Target, a C-terminal domain sequence of Arabidopsis thaliana glutathione S-transferase U25: DPYQRAQAKFWGDFIDKKVYASARLIWGAKGEEHEAGKKEFIEILKTLESELGDKTYFGGETFGYVDIALIGFYSWFEAYEKFGSFSIEAECPKLIAWGKRCVERESVAKSLPDSEKIIKF

Starting nanobody: EVQLVESGGGLVKPGGSLRLSCAASGFTISDSYLFWFRQAPGKEREFVSAIYDGTGTEYADSVKGRFTISRDNAKNSLYLQMNSLRAEDTAVYYCVTLNIYYPPLYRYWGQGTLVTVSS

The predicted pose of the binder on its target:
Amino acid sequence: DPYQRAQAKFWGDFIDKKVYASARLIWGAKGEEHEAGKKEFIEILKTLESELGDKTYFGGETFGYVDIALIGFYSWFEAYEKFGSFSIEAECPKLIAWGKRCVERESVAKSLPDSEKIIKF
Amino acid sequence: EVQLVESGGGLVKPGGSLRLSCAASGFTISDSYLFWFRQAPGKEREFVSAIYDGTGTEYADSVKGRFTISRDNAKNSLYLQMNSLRAEDTAVYYCVTLNIYYPPLYRYWGQGTLVTVSS
Repeated sequence: DPYQRAQAKFWGDFIDKKVYASARLIWGAKGEEHEAGKKEFIEILKTLESELGDKTYFGGETFGYVDIALIGFYSWFEAYEKFGSFSIEAECPKLIAWGKRCVERESVAKSLPDSEKIIKF
Repeated sequence: EVQLVESGGGLVKPGGSLRLSCAASGFTISDSYLFWFRQAPGKEREFVSAIYDGTGTEYADSVKGRFTISRDNAKNSLYLQMNSLRAEDTAVYYCVTLNIYYPPLYRYWGQGTLVTVSS
């Protein structure tokens, strides 16, 4: 679906540029830069949570490209919480619920579109 | 102030051509993902085309091969060349932008330009 591909391209690019950059500041920066990175990371996750809305996955009914892009970062959430001293579940409970749904279905990933993709990290 | 202004719509006979323009101000289109959508009377808005990097384009199946999306960064403008027009292409056409660096402006819509394809 070309519309879904265009949307997936945008959100994938958003994740690659915004989530990665802000997360680097949480584990790799100090002082003001660390705090700014943490704040930006939380705001970015809230933006993604808003885009998720009430959907099961970012792709709607199916686990799709955007979900694959973000789930890789989900496996690092605990590390980010430790380095940044904050709770992602407190800030973005729907994203945490989404991540749990994705991990539970990951055991059957071979039956999903783009099944060759495995959680990276 | 962010603005998207569409133009170039009008009445055209089946088989004819039109070129839509979308002039952007308040931001640089080279940093944006750009879309055309359309909405026929009584219908939901539907995706027409997207352009998101120098050669990255997408088209709805219903327009592929007939419509061509392009942009001119120097004029800060987006275009849609519509050929072999059909009655089913009758709709208000909107340009839409998504900018990853400016969250309040994630999805900016123009006011639309009407295209009517009729005998």

The site is a helical surface where target Y3, F10, W11 and F14 lie among charged neighbours such as target K9, D13, K17 and K18. Residues are the binder's unless marked as the target's, and numbering is sequential rather than by an antibody scheme. All structures and binding changes here are predictions, not laboratory measurements.

Problem: Is the D53N+P103A mutant worth synthesizing for tighter binding?

Solution: Likely yes, as predicted binding improves. The starting nanobody cannot be placed reliably, but this mutant can. N53 in CDR2 hydrogen-bonds to target D13, which aspartate might repel, while A103 in CDR3 makes no lasting contact. Either mutation could be responsible, and the pair becomes the working design.

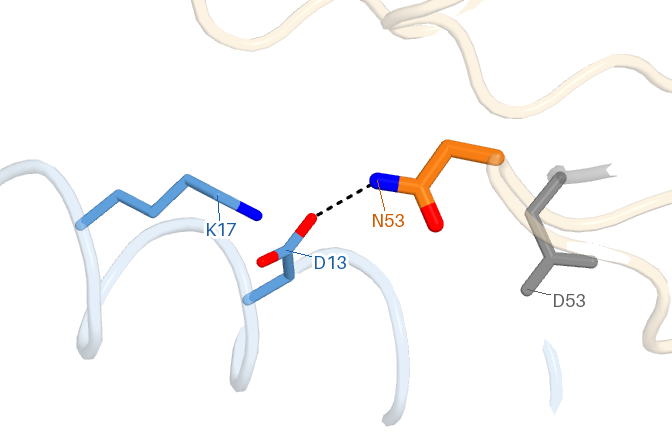
D53N near target D13 and K17, with the old side chain gray, the new one orange and target residues blue. The close-ups each come from a single predicted structure, whose polar contacts are dashed; a bond that most other predictions lack is treated as absent in the text.

Problem: Does Y101R make the working design stickier?

Solution: No, it is predicted to be slightly less sticky. Y101 in CDR3 grazes target K17, and with arginine the pose becomes uncertain. Repulsion between the positive charges may contribute. Y101 stays.

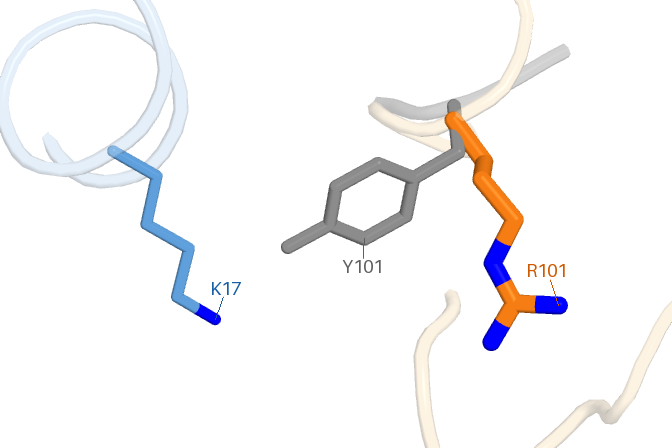
Y101R near target K17.

Problem: If we make Y33F, do we lose affinity?

Solution: Yes, predicted affinity falls. Y33 in CDR1 rests against target K9, F10 and D13, also hydrogen-bonding to that aspartate. Phenylalanine lacks the hydroxyl and gives no reliable pose, suggesting that the bond helps in this background. Y33 stays.

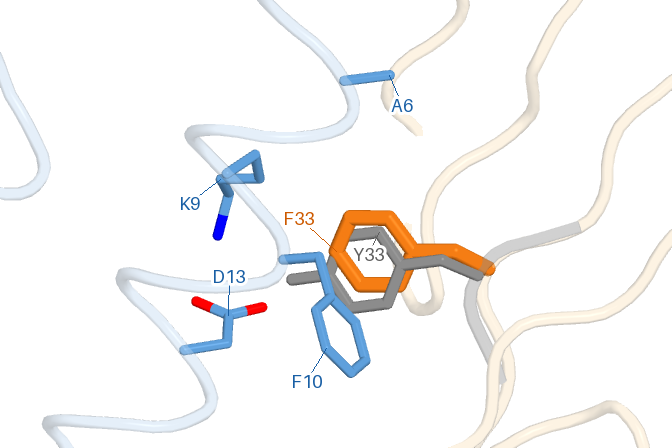
Y33F near target A6, K9, F10 and D13.

Problem: Is S32A+N53D+Y106V neutral for binding?

Solution: Yes, it is predicted to be neutral. Beforehand, S32 in CDR1 has no stable contact, N53 bonds to target D13, and Y106 in CDR3 brushes target Q7. The mutant's placement is uncertain, so contacts cannot explain the tie. It is not adopted.

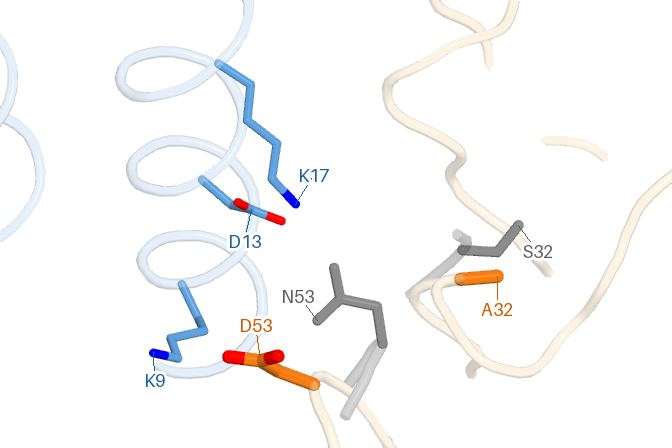
N53D and S32A with target K9, D13 and K17.

Problem: Is Y33N+E58Y+Y106V a stronger binder?

Solution: No, it is predicted to be weaker and is dropped. It removes the Y33 ring, the light Y106 contact, and E58 in CDR2, which lies against target P2 and forms a salt bridge with target R5. No dependable pose remains. Losing the ring or the charge pair could explain this, but neither is isolated.

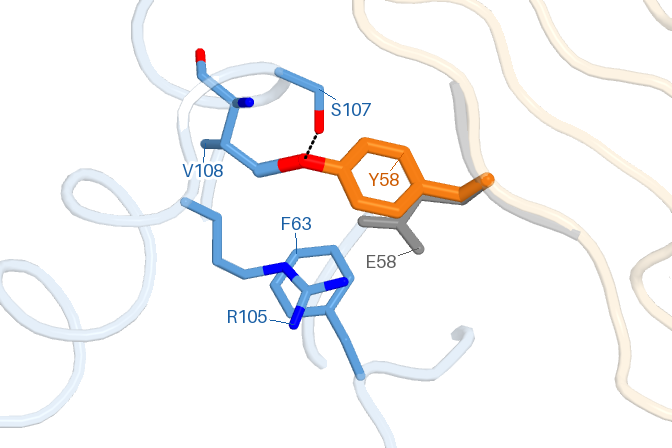
E58Y, with the old binder laid onto the new pose, and target F63, R105, S107 and V108.

Problem: Categorise Y59V: affinity-enhancing, affinity-reducing or affinity-neutral.

Solution: Affinity-neutral, as modelled. Either side chain at this CDR2 position only skims target P2, so the ring seems dispensable. I100 and Y101 settle against target K17 without evident benefit, and Y59 stays.

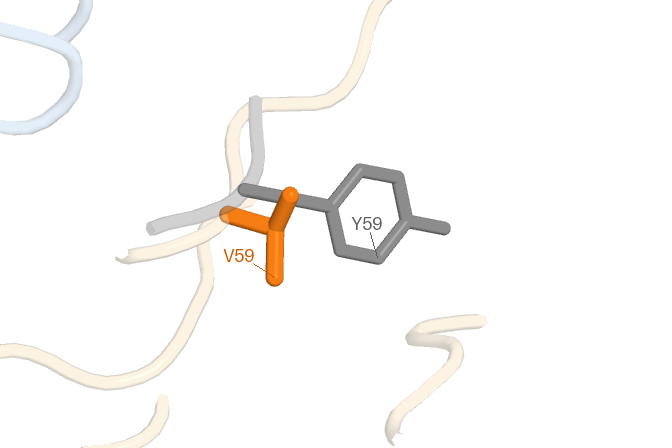
Y59V, with no target residue close enough to draw.

Problem: Is N53D+L105A+Y106L worth synthesizing for tighter binding?

Solution: Probably not; predicted binding looks unchanged. Position 53 trades its bond to target D13 for a glancing contact with target K9. In CDR3, A105 keeps leucine's contact with target F10 and adds target F14, L106 loses touch with target Q7, and R107 gains a salt bridge to target E51. Gains and losses may cancel. The working design stands.

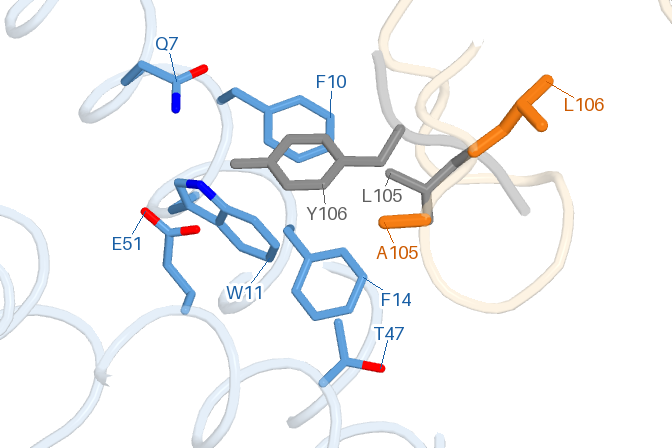
L105A and Y106L with target Q7, F10, W11, F14, T47 and E51.

Problem: Does Y33H+I100N+L105F make the binder stickier?

Solution: No, it is computed to be less sticky and is discarded. All three original residues touch target F10, and I100 in CDR3 also reaches target D13, F14 and K18. The mutant has no trustworthy pose. More polar side chains at 33 and 100 may suit this aromatic patch poorly, or F105 may crowd it.

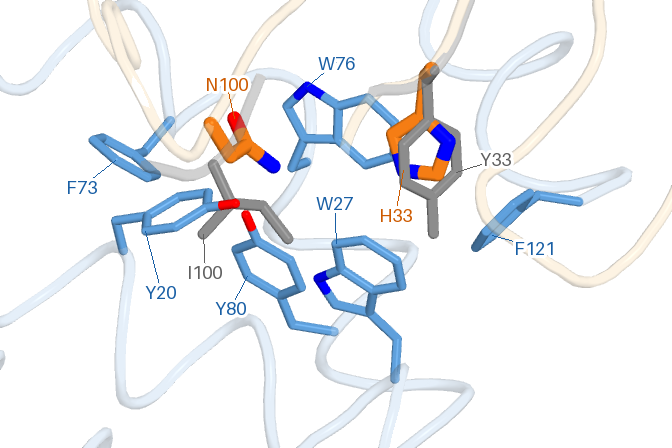
I100N and Y33H, with the old binder laid onto the new pose, and target Y20, W27, F73, W76, Y80 and F121.

Problem: If we make Y52D+L105A, do we lose affinity?

Solution: No, we gain a little predicted affinity. In CDR2, tyrosine's packing against target A6 and K9 gives way to a salt bridge with that lysine. A105 loses leucine's contact with target F10. Elsewhere, Y106 gains target F14 and T47, I100 shifts from target D13 and K18 to target K17, and N53 loses its hydrogen bond. The charge pairing may help, though it is not tested alone. Both mutations are kept.

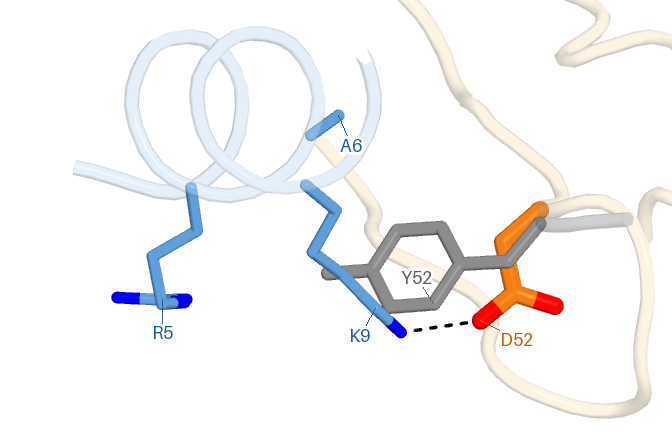
Y52D near target R5, A6 and K9.

Problem: Is Y33F+N99Y+Y106L neutral for binding?

Solution: No, it is predicted to be strongly detrimental and is rejected. Y33 covers target K9, F10 and D13, N99 in CDR3 grazes target F10, and Y106 now leans on target F14 and T47. Changing all three leaves the pose unresolved, with no single culprit identifiable.

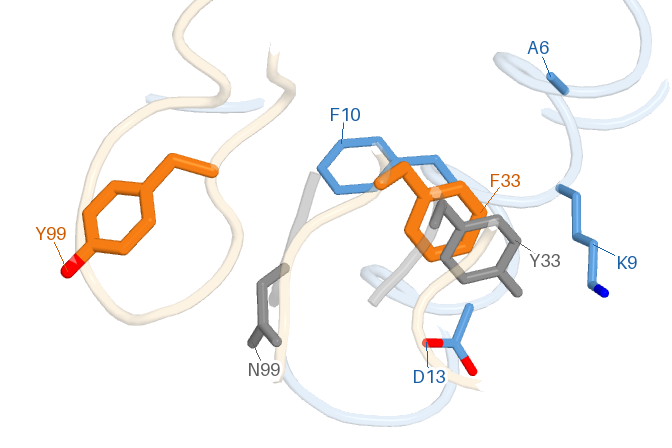
Y33F and N99Y with target A6, K9, F10 and D13.

Problem: Is the Y33M mutant a stronger binder?

Solution: No, it is predicted to be far weaker, and it cannot be placed with confidence. Flexible methionine probably cannot replace a flat ring against target K9, F10 and D13. Y33 stays.

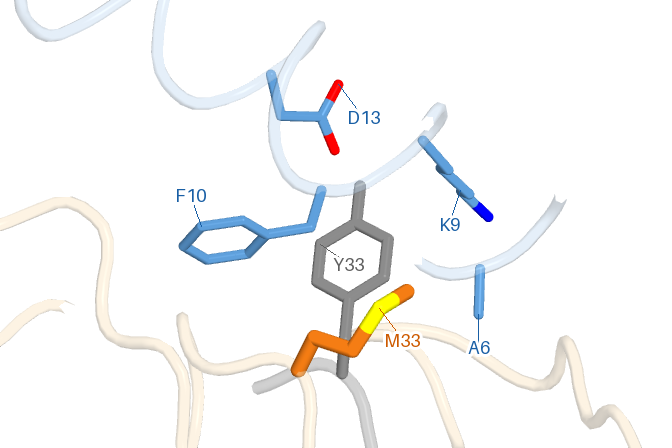
Y33M near target A6, K9, F10 and D13.

Problem: Categorise Y33F+Y102G+P104K: affinity-enhancing, affinity-reducing or affinity-neutral.

Solution: Affinity-enhancing, by a large predicted margin. F33 preserves tyrosine's packing. In CDR3, Y102 and P104 have no persistent contacts, whereas G102 makes a backbone hydrogen bond to target K18, and K104 brushes target F14, E43 and T47. N53 regains target D13, I100 returns from target K17 to target K18, and A103 meets target E43. F35 loses target A6, and Y106 loses target F14. Since Y33F alone hurts in an earlier background, a loop freed by adding glycine and removing proline is a plausible but unproven explanation. All three are kept.

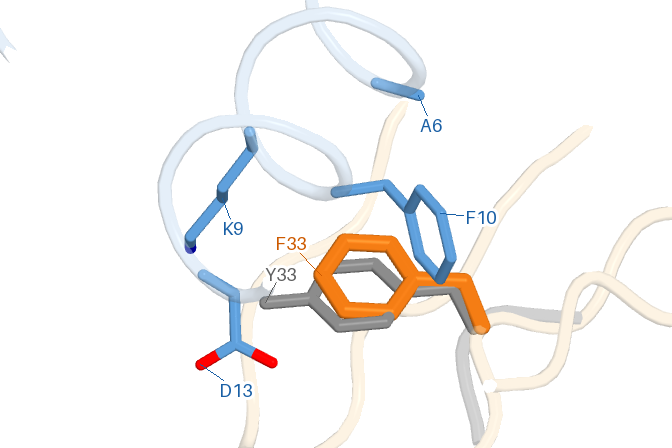
Y33F beside target A6, K9, F10 and D13.

Problem: Is G54D worth synthesizing for tighter binding?

Solution: Probably not; computed binding hardly moves. Neither residue at this CDR2 position engages the target, and R107 loses a hydrogen bond to target Y3 at no apparent cost. G54 stays.

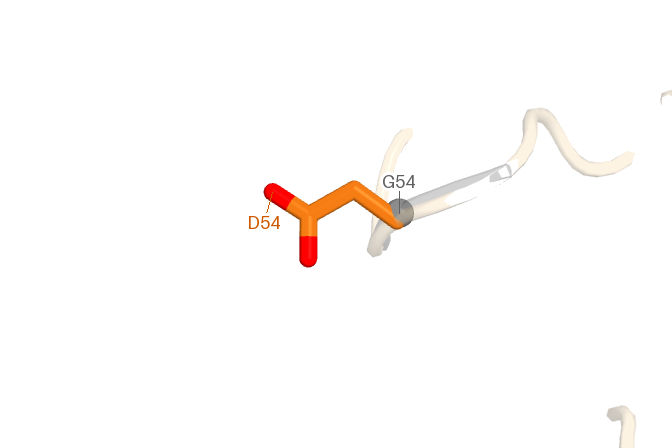
G54D, with no target residue close enough to draw.

Problem: Does S32A+L98R+N99I make the binder stickier?

Solution: Yes, slightly stickier in the prediction. Position 32 still makes no stable contact. In CDR3, R98 lies against target F10 as leucine does, perhaps through its aliphatic stem, and position 99 still only grazes that ring. F35 regains target A6, while R107 loses a hydrogen bond to target Q7. No mutation clearly earns the credit, and all three are kept.

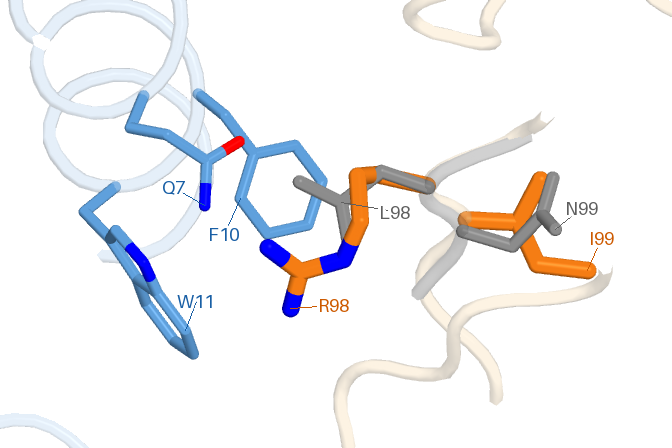
L98R and N99I with target Q7, F10 and W11.

Problem: If we make I29F, do we lose affinity?

Solution: No, predicted affinity rises slightly. Neither side chain at this CDR1 position holds a contact with the target, so the interface does not explain the gain. F29 joins the working design.

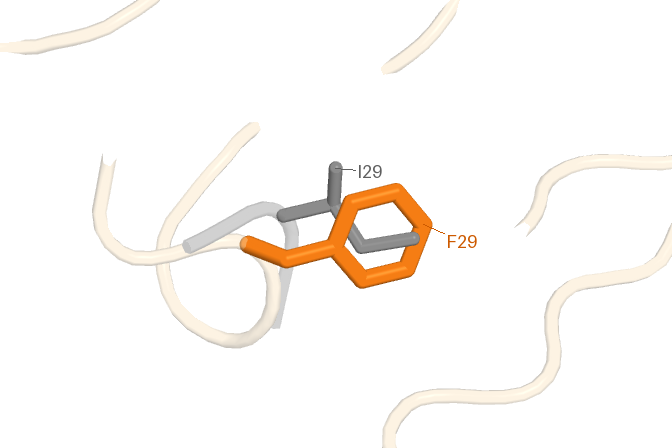
I29F, with no target residue close enough to draw.

Problem: Is R98L neutral for binding?

Solution: Yes, neutral as modelled. Both side chains rest on target F10, suggesting that the charge is unnecessary. R107 recovers its bond to target Q7, while D52 loses its salt bridge. R98 stays.

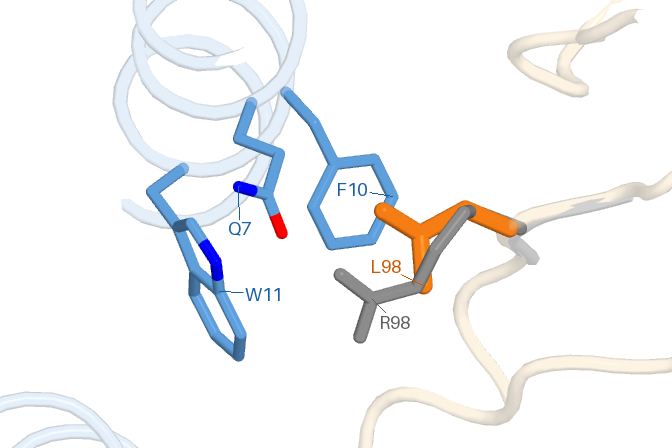
R98L near target Q7, F10 and W11.

Problem: Is the N53S mutant a stronger binder?

Solution: No, it is expected to bind about as well. By now N53 only skims target D13 and K17, so there is probably little to lose. Serine makes no lasting contact, and R98 gains a hydrogen bond to target Q7. N53 stays.

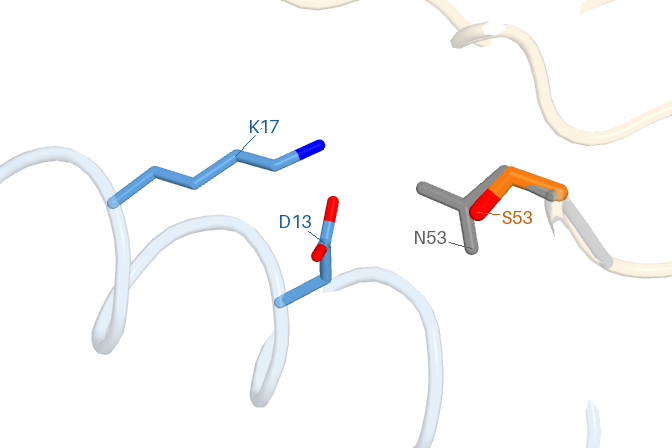
N53S near target D13 and K17.

The best design overall is I29F+S32A+Y33F+Y52D+D53N+L98R+N99I+Y102G+P103A+P104K+L105A. It is predicted to bind far better than the start, with a moderately confident interface.

Final sequence: EVQLVESGGGLVKPGGSLRLSCAASGFTFSDAFLFWFRQAPGKEREFVSAIDNGTGTEYADSVKGRFTISRDNAKNSLYLQMNSLRAEDTAVYYCVTRIIYGAKAYRYWGQGTLVTVSS

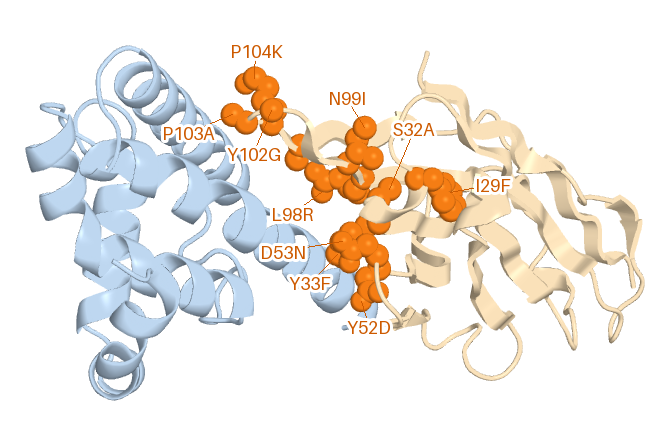
The final complex, with the target pale blue, the binder pale orange and side chains that differ from the start as orange spheres.

The predictions favor nonpolar packing around target F10. This comes from an aromatic ring at 33, leucine or arginine at 98, I100, which also reaches target F14 and K18, and A105, which also meets target W11. Nearby, F35 and framework F37 and F47 gather around target Y3.

Acidic side chains suit the target's basic ones: E58 pairs with target R5, and D52 with target K9, although the latter bridge can lapse without predicted cost. The favored CDR3 has small residues that form backbone hydrogen bonds, G102 to target K18 and A103 to target T47, with A103 also nestling against target E43 and I44.

The predictions argue against methionine at 33 and, mildly, arginine at 101. Asparagine or histidine at 33, asparagine at 100, tyrosine at 99 and loss of E58 are suspect, but appear only in combinations. The choice between tyrosine and phenylalanine at 33 seems to depend on the surrounding loops, so it is best judged together with them.